# Tuning a minibinder against an Acb2/Tad1 hairpin domain

The surface covered by this binder is a mostly hydrophobic strip along two helices of an Acb2/Tad1 hairpin domain-containing protein from Microbacteriaceae. Alanines alternate with larger nonpolar side chains, bordered by a tryptophan and several charged residues. The binder, a 94-residue miniprotein, lays its first two helices and their connecting loop against this strip.

Target sequence: MAQNNETRFLTAQDGGKPTEEQLEAQRKIRDAVAEAGWLLEDLVAPSREQSLALTKLEEALMWAGKAIFKP

Starting binder sequence: MNVKRIIAAIVKIVKLLRDKGMGMEALSAAISAAVIIVDASGMMTPELASRHEELERILAASEENPEDEGEYRKEYLKVLNETIDEIERILANN

Predicted starting complex, target first:
Amino acid sequence: MAQNNETRFLTAQDGGKPTEEQLEAQRKIRDAVAEAGWLLEDLVAPSREQSLALTKLEEALMWAGKAIFKP
Amino acid sequence: MNVKRIIAAIVKIVKLLRDKGMGMEALSAAISAAVIIVDASGMMTPELASRHEELERILAASEENPEDEGEYRKEYLKVLNETIDEIERILANN
């Protein structure tokens, strides 16, 4: 069920066009995730745990993007 | 040493997502990344494991009861803050 559609009326009100506030929120979150990802790749040897942590960070970014930029 | 920097960077992501009002799915993914690295570096505690499991239970319950999502979110954030506190305690003690 698309439960988050009705609670994000500002995004629906804009017809899906991103606002400057939405773009700034996405940039801040993406930059923080990228920094953590670079640290993981530079400082932790390749491993299942490194890969899983990177995957989890990508999932967090995906969910945040869906919340910020709801169609 | 280097591991602690990574864990701290991920905790900053969790705090950013929380402060921006992101949903429990985003918060759970981010906090799990931190917990994975804590565990892999041998710093896991029973308290941290218990808090992380509780976060997952609250998320699952919220998905099963979407009309109560606001109450589940309140509970989630309380446990999330306790989880963050425990990670920071672990970092200070190692």
């Amino acid at each position: 069920m698309a439960q988050n559609n009705e609670t994000r009326f500002l995004t629906a009100q804009d017809g899906g066009k991103p606002t400057e506030e939405q773009l700034e929120a996405q940039r801040k979150i993406r930059d923080a995730v990228a920094e953590a990802g670079w640290l993981l790749e530079d400082l932790v040897a390749p491993s299942r745990e490194q890969s899983l942590a990177l995957t989890k960070l990508e999932e967090a970014l995906m969910w945040a993007g869906k919340a910020i930029f709801k169609p | 040493m280097n591991v602690k920097r990574i864990i701290a960077a991920i905790v900053k992501i969790v705090k950013l997502l929380r402060d921006k009002g992101m949903g429990m799915e985003a918060l759970s993914a981010a906090i799990s990344a931190a917990v994975i690295i804590v565990d892999a570096s041998g710093m896991m505690t029973p308290e941290l494991a218990s808090r992380h499991e509780e976060l997952e239970r609250i998320l699952a319950a919220s998905e099963e009861n979407p009309e109560d999502e606001g109450e589940y979110r309140k509970e989630y954030l309380k446990v999330l803050n306790e989880t963050i506190d425990e990670i920071e305690r672990i970092l200070a003690n190692n």

The structures and outcomes here are computed rather than measured, so read every effect on binding as a prediction. Each round makes one mutation in the template, meaning the best design so far, and compares the result with it.

## The helix ends beside the connecting loop

Round 1 makes E25Q, removing the charge from binder Glu25, which lies early in helix 2 against target Trp63. The variant scores level with the template and is not kept. Gln25 rests on the same tryptophan, suggesting that this contact does not need a negative charge.

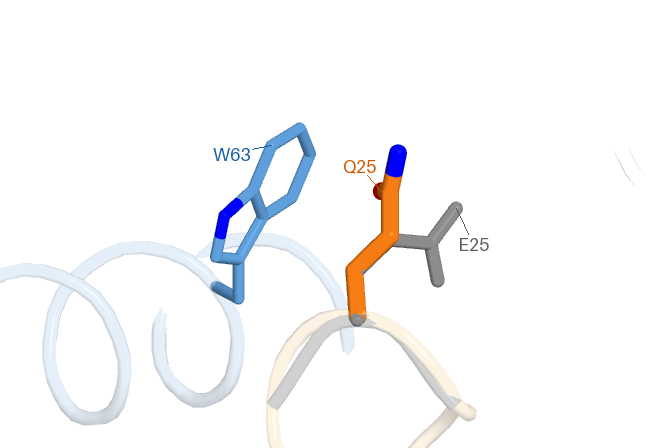
E25Q beside target Trp63, with the old side chain in gray, the new one in orange and the target residue in blue. The close-ups each come from a single predicted structure, whose polar contacts are dashed; the discussion ignores those that don't recur across predictions.

Round 2 tests K20M at the end of helix 1, where binder Lys20 sits close to another positive residue, target Lys28. The mutation is computed to be favorable and enters the template. Met20 settles against target Ala25 and Ile29, while binder Met22 gains a contact with target Ala67. The benefit probably combines relief of charge repulsion with new hydrophobic packing, though this round cannot separate the two.

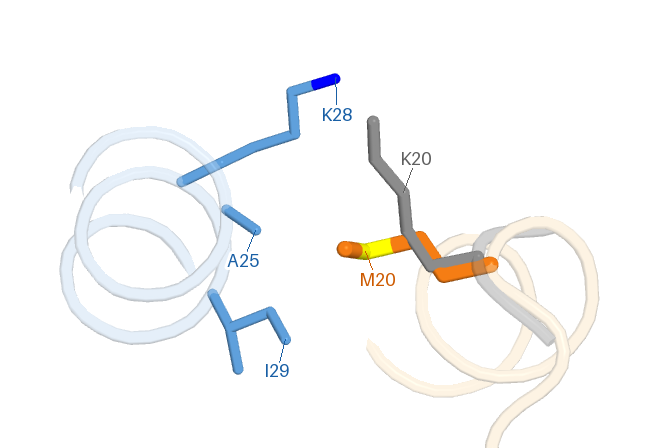
K20M with target Ala25, Lys28 and Ile29.

Round 3 applies E25Q to the new template, in which Glu25 still touches target Trp63. The change is predicted to be harmless but no help, so glutamate stays. Glutamine again preserves the contact, as might be expected from its similar size and shape.

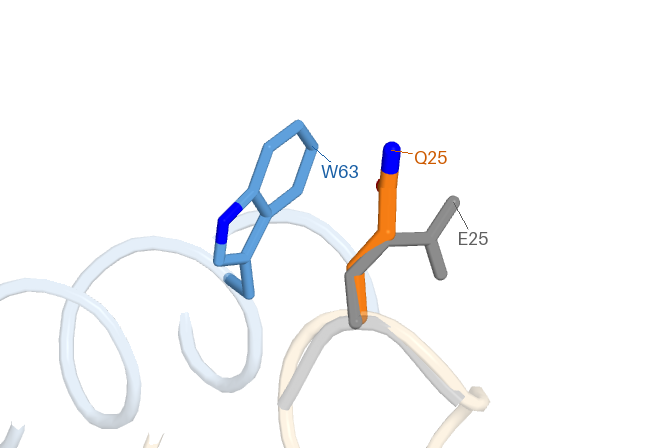
E25Q next to target Trp63.

## The edge at target Leu43 and Glu49

Round 4 moves to the opposite end of the interface with N2Y. Binder Asn2, at the start of helix 1, touches target Leu43. The modelled interaction is essentially unchanged, and the template stands. Tyr2 meets the same leucine, and its ring finds no additional partner, which may explain why the extra bulk brings nothing.

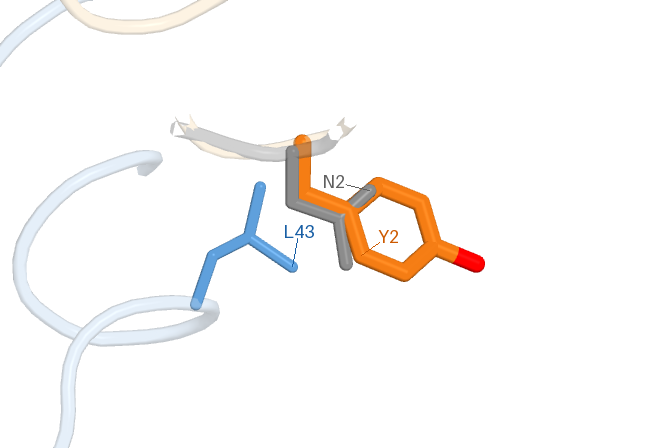
N2Y alongside target Leu43.

Round 5 introduces A40E in helix 2, where binder Ala40 lies against target Glu49. This variant scores far below the template and is dropped. Glu40 still touches Glu49, but now two negative charges sit close together. Repulsion is the likely cost: a methyl group can rest on a glutamate side chain without that penalty.

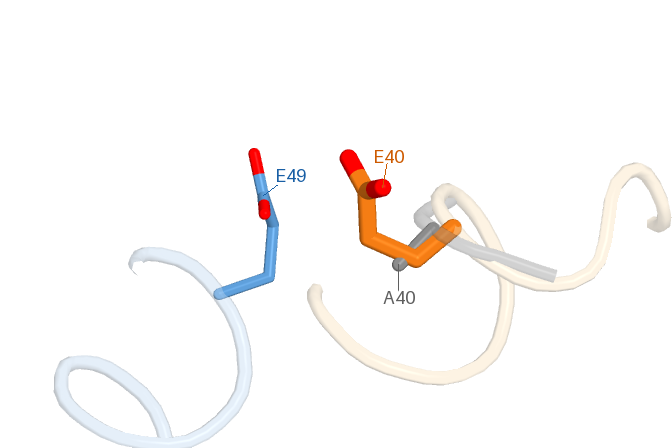
A40E opposite target Glu49.

## Target Trp63 and the middle of the strip

Round 6 reverses a charge with E25K, at the binder glutamate that leans on target Trp63. The effect is computed to be neutral, and Glu25 is retained. Lys25 keeps the tryptophan contact, and binder Met22 picks up one with target Ile68. Glutamate, glutamine and lysine all have methylene groups that can lie on an aromatic ring, so the stem may matter more than the tip.

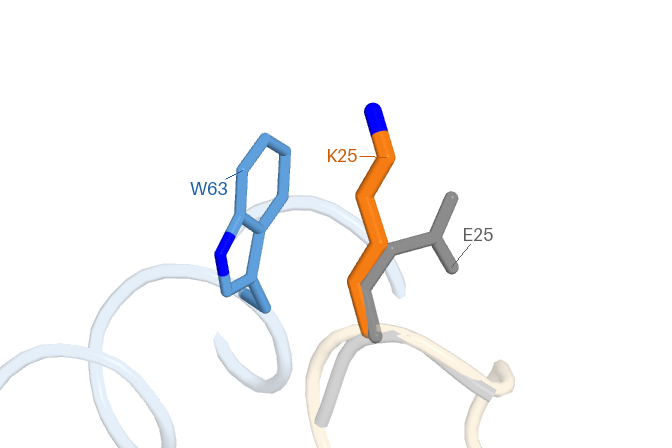
E25K and target Trp63.

Round 7 shortens a side chain by one carbon with I13V. Binder Ile13, midway along helix 1, contacts target Ala32 and Val33. The modelled interaction gets stronger, and Val13 is carried forward. Valine keeps both partners, while binder Ile10 loses its contact with target Leu57. The contacts do not explain the gain, although a smaller residue might ease crowding between the helices.

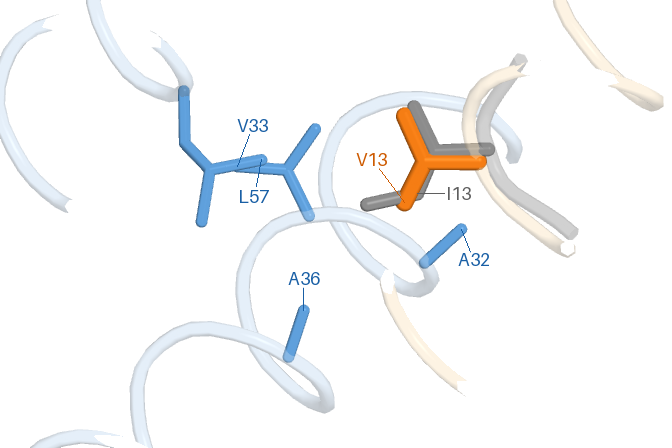
I13V among target Ala32, Val33, Ala36 and Leu57.

In round 8, E25G removes the binder side chain that lies on target Trp63. The mutation is predicted to be very harmful and is set aside. Gly25 hardly reaches the ring, and neighboring binder Ala26 loses its contact with it too. Lost packing and glycine's low helix propensity could both contribute. Tolerance of different charges need not mean that a side chain is dispensable.

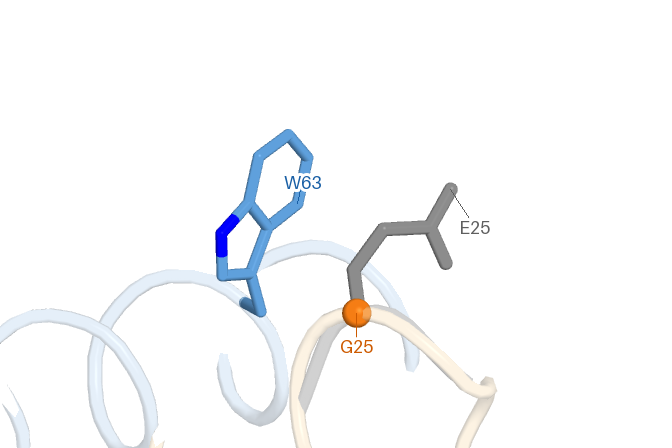
E25G near target Trp63.

Round 9 tries A33I in the middle of helix 2, where binder Ala33 faces target Ala53 and Leu57. By the score, the variant is greatly inferior, so alanine remains. The model yields no reliable placement for this binder, and its contacts cannot be interpreted. A plausible reason is that branched isoleucine does not fit where the helices approach closely.

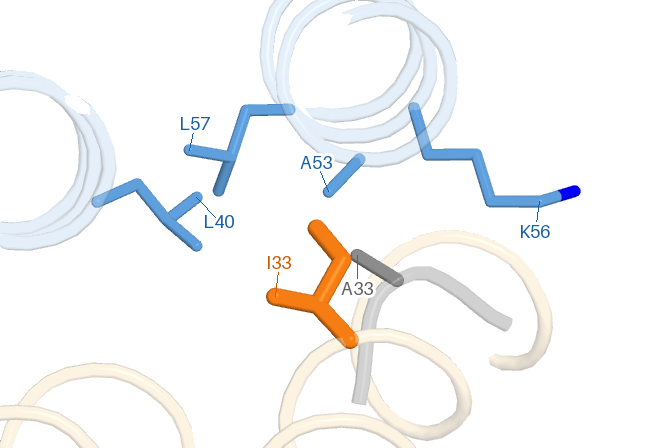
A33I with target Leu40, Ala53, Lys56 and Leu57.

Round 10 revisits E25Q in the template carrying Met20 and Val13, with Glu25 against target Trp63 as before. The two designs score about the same, and the template is unchanged. Gln25 holds the ring contact, so the apparent indifference to charge persists in this background.

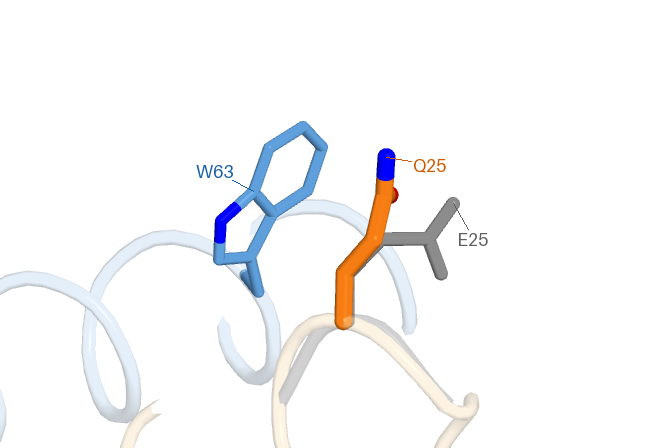
E25Q shown with target Trp63.

## In and around the connecting loop

Round 11 exchanges one hydrophobic residue for another with M20I. Binder Met20 contacts target Ala25 and Ile29. The exchange is computed to be strongly unfavorable, and methionine stays. Ile20 touches the same pair. Elsewhere, binder Ile10 and Met22 gain contacts with target Leu57 and Ile68 respectively, while binder Ala26 loses target Trp63. These shifts give no clear explanation. Methionine's flexible, unbranched chain may fit where isoleucine, which branches next to the backbone, forces an adjustment.

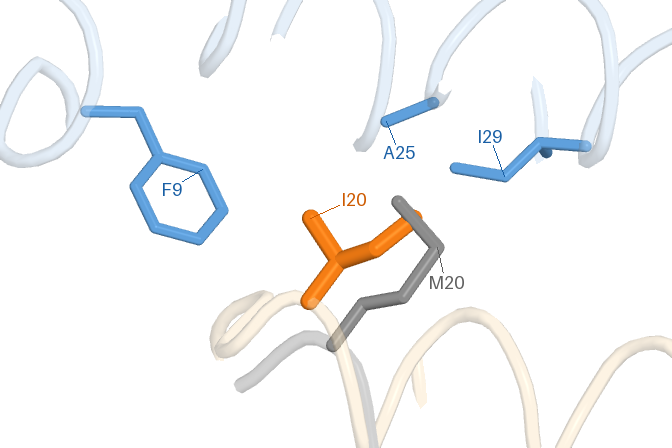
M20I with target Phe9, Ala25 and Ile29.

Round 12 makes A26V, adding two methyl groups to a binder alanine that touches target Trp63. The modelled interaction gets much weaker, and the mutation is discarded. No dependable bound arrangement emerges, so there are no new contacts to read. Valine may crowd the target at this point, and it is also less suited to a helix than alanine.

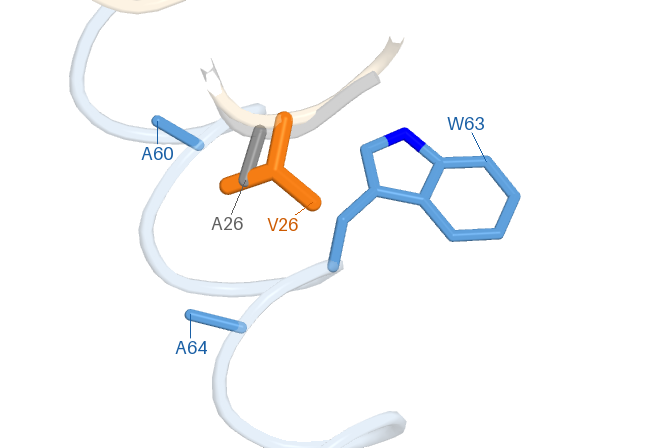
A26V beside target Ala60, Trp63 and Ala64.

Round 13 places G23P in the loop itself, where binder Gly23 has no consistent contact with the target. The variant is superior by the score and becomes the template. Pro23 rests on target Ala67, and binder Met22 gains contact with target Ile68. Besides supplying nonpolar surface, the proline ring restricts the backbone, which may hold the loop in a shape suited to the target.

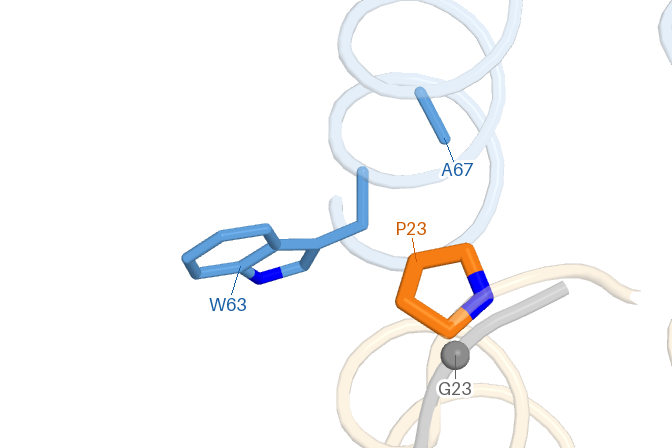
G23P near target Trp63 and Ala67.

## The target's leucine patch

Round 14 tests I6A in helix 1, where binder Ile6 touches target Leu39, Leu40 and Leu43. The mutation is predicted to be helpful and joins the template. Ala6 keeps Leu39 and Leu40, and binder Arg5 takes up the contact with Leu43. Binder Ile10 now reaches target Leu40 and binder Ile37 reaches target Val44, though binder Ile36 loses target Ala53. The pattern suggests that less bulk at one position lets its neighbors settle onto the target.

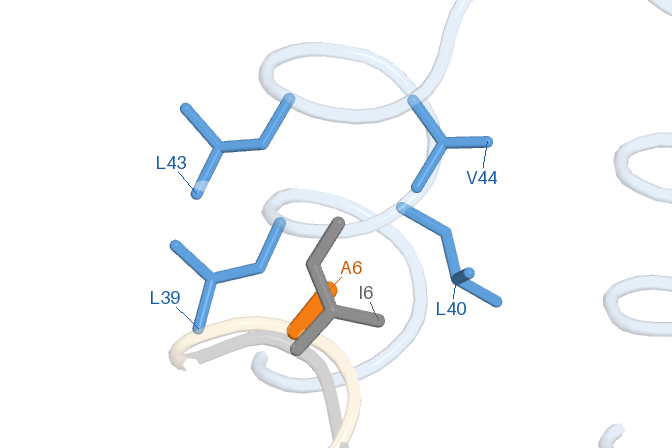
I6A among target Leu39, Leu40, Leu43 and Val44.

Round 15 introduces A33L at the binder alanine facing target Ala53 and Leu57. It scores far below the template, which keeps Ala33. Leu33 retains both partners and adds target Lys56, and binder Pro23 gains target Trp63. However, binder Arg5 loses target Leu43, and binder Ala6 loses target Leu39 and Leu40. Leucine probably acts as a wedge that lifts the start of helix 1 away. Taken with A33I, this points to a limit on size, wherever the side chain branches.

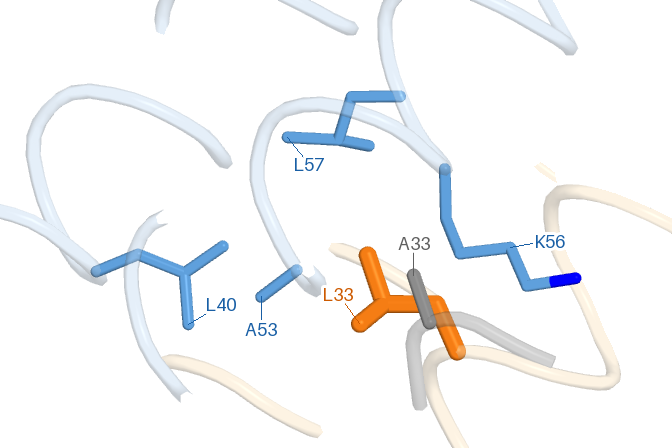
A33L with target Leu40, Ala53, Lys56 and Leu57.

Round 16 makes N2I, replacing the binder asparagine beside target Leu43. The modelled interaction is about as strong as before, so Asn2 stays. Ile2 touches that same leucine. With polar, aromatic and aliphatic residues all faring alike, this position seems too peripheral to matter much.

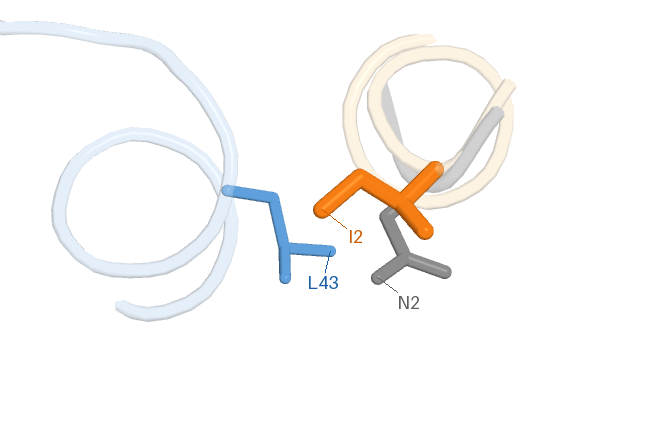
N2I alongside target Leu43.

## The interface as a whole

The best design of the series combines I6A, I13V, K20M and G23P. It scores far above the starting binder, and its interface is predicted with confidence.

Final binder sequence: MNVKRAIAAIVKVVKLLRDMGMPMEALSAAISAAVIIVDASGMMTPELASRHEELERILAASEENPEDEGEYRKEYLKVLNETIDEIERILANN

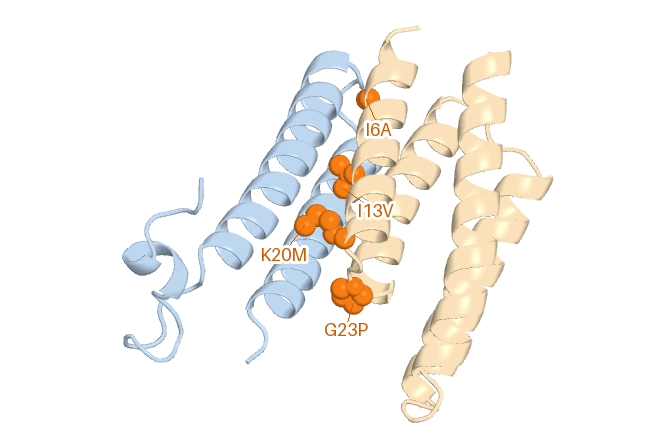
The final complex, with the target in pale blue, the binder in pale orange and the side chains changed by I6A, I13V, K20M and G23P as orange spheres.

Against this target, the predictions favor a closely fitted nonpolar face. On binder helix 1, Ala6, Ala9, Ile10, Val13, Leu16, Leu17 and Met20 form that face, with alanine preferred to isoleucine at position 6 and valine preferred to it at position 13. Position 20 favors flexible, uncharged methionine over both lysine and isoleucine. In the loop, Met22 covers target Ile29, Ala64 and Ile68, and proline is favored over glycine at position 23.

On binder helix 2, Ala29, Ser32, Ile36 and Ile37 contribute contacts but are untested, while positions 26 and 33 favor alanine over the larger residues tried. Position 25 appears to need a side chain that reaches target Trp63, whatever its charge, and position 2 on helix 1 is permissive. The predictions favor binders that avoid glycine at position 25, extra bulk where the helices meet closely, and like charges opposite target Lys28 and Glu49.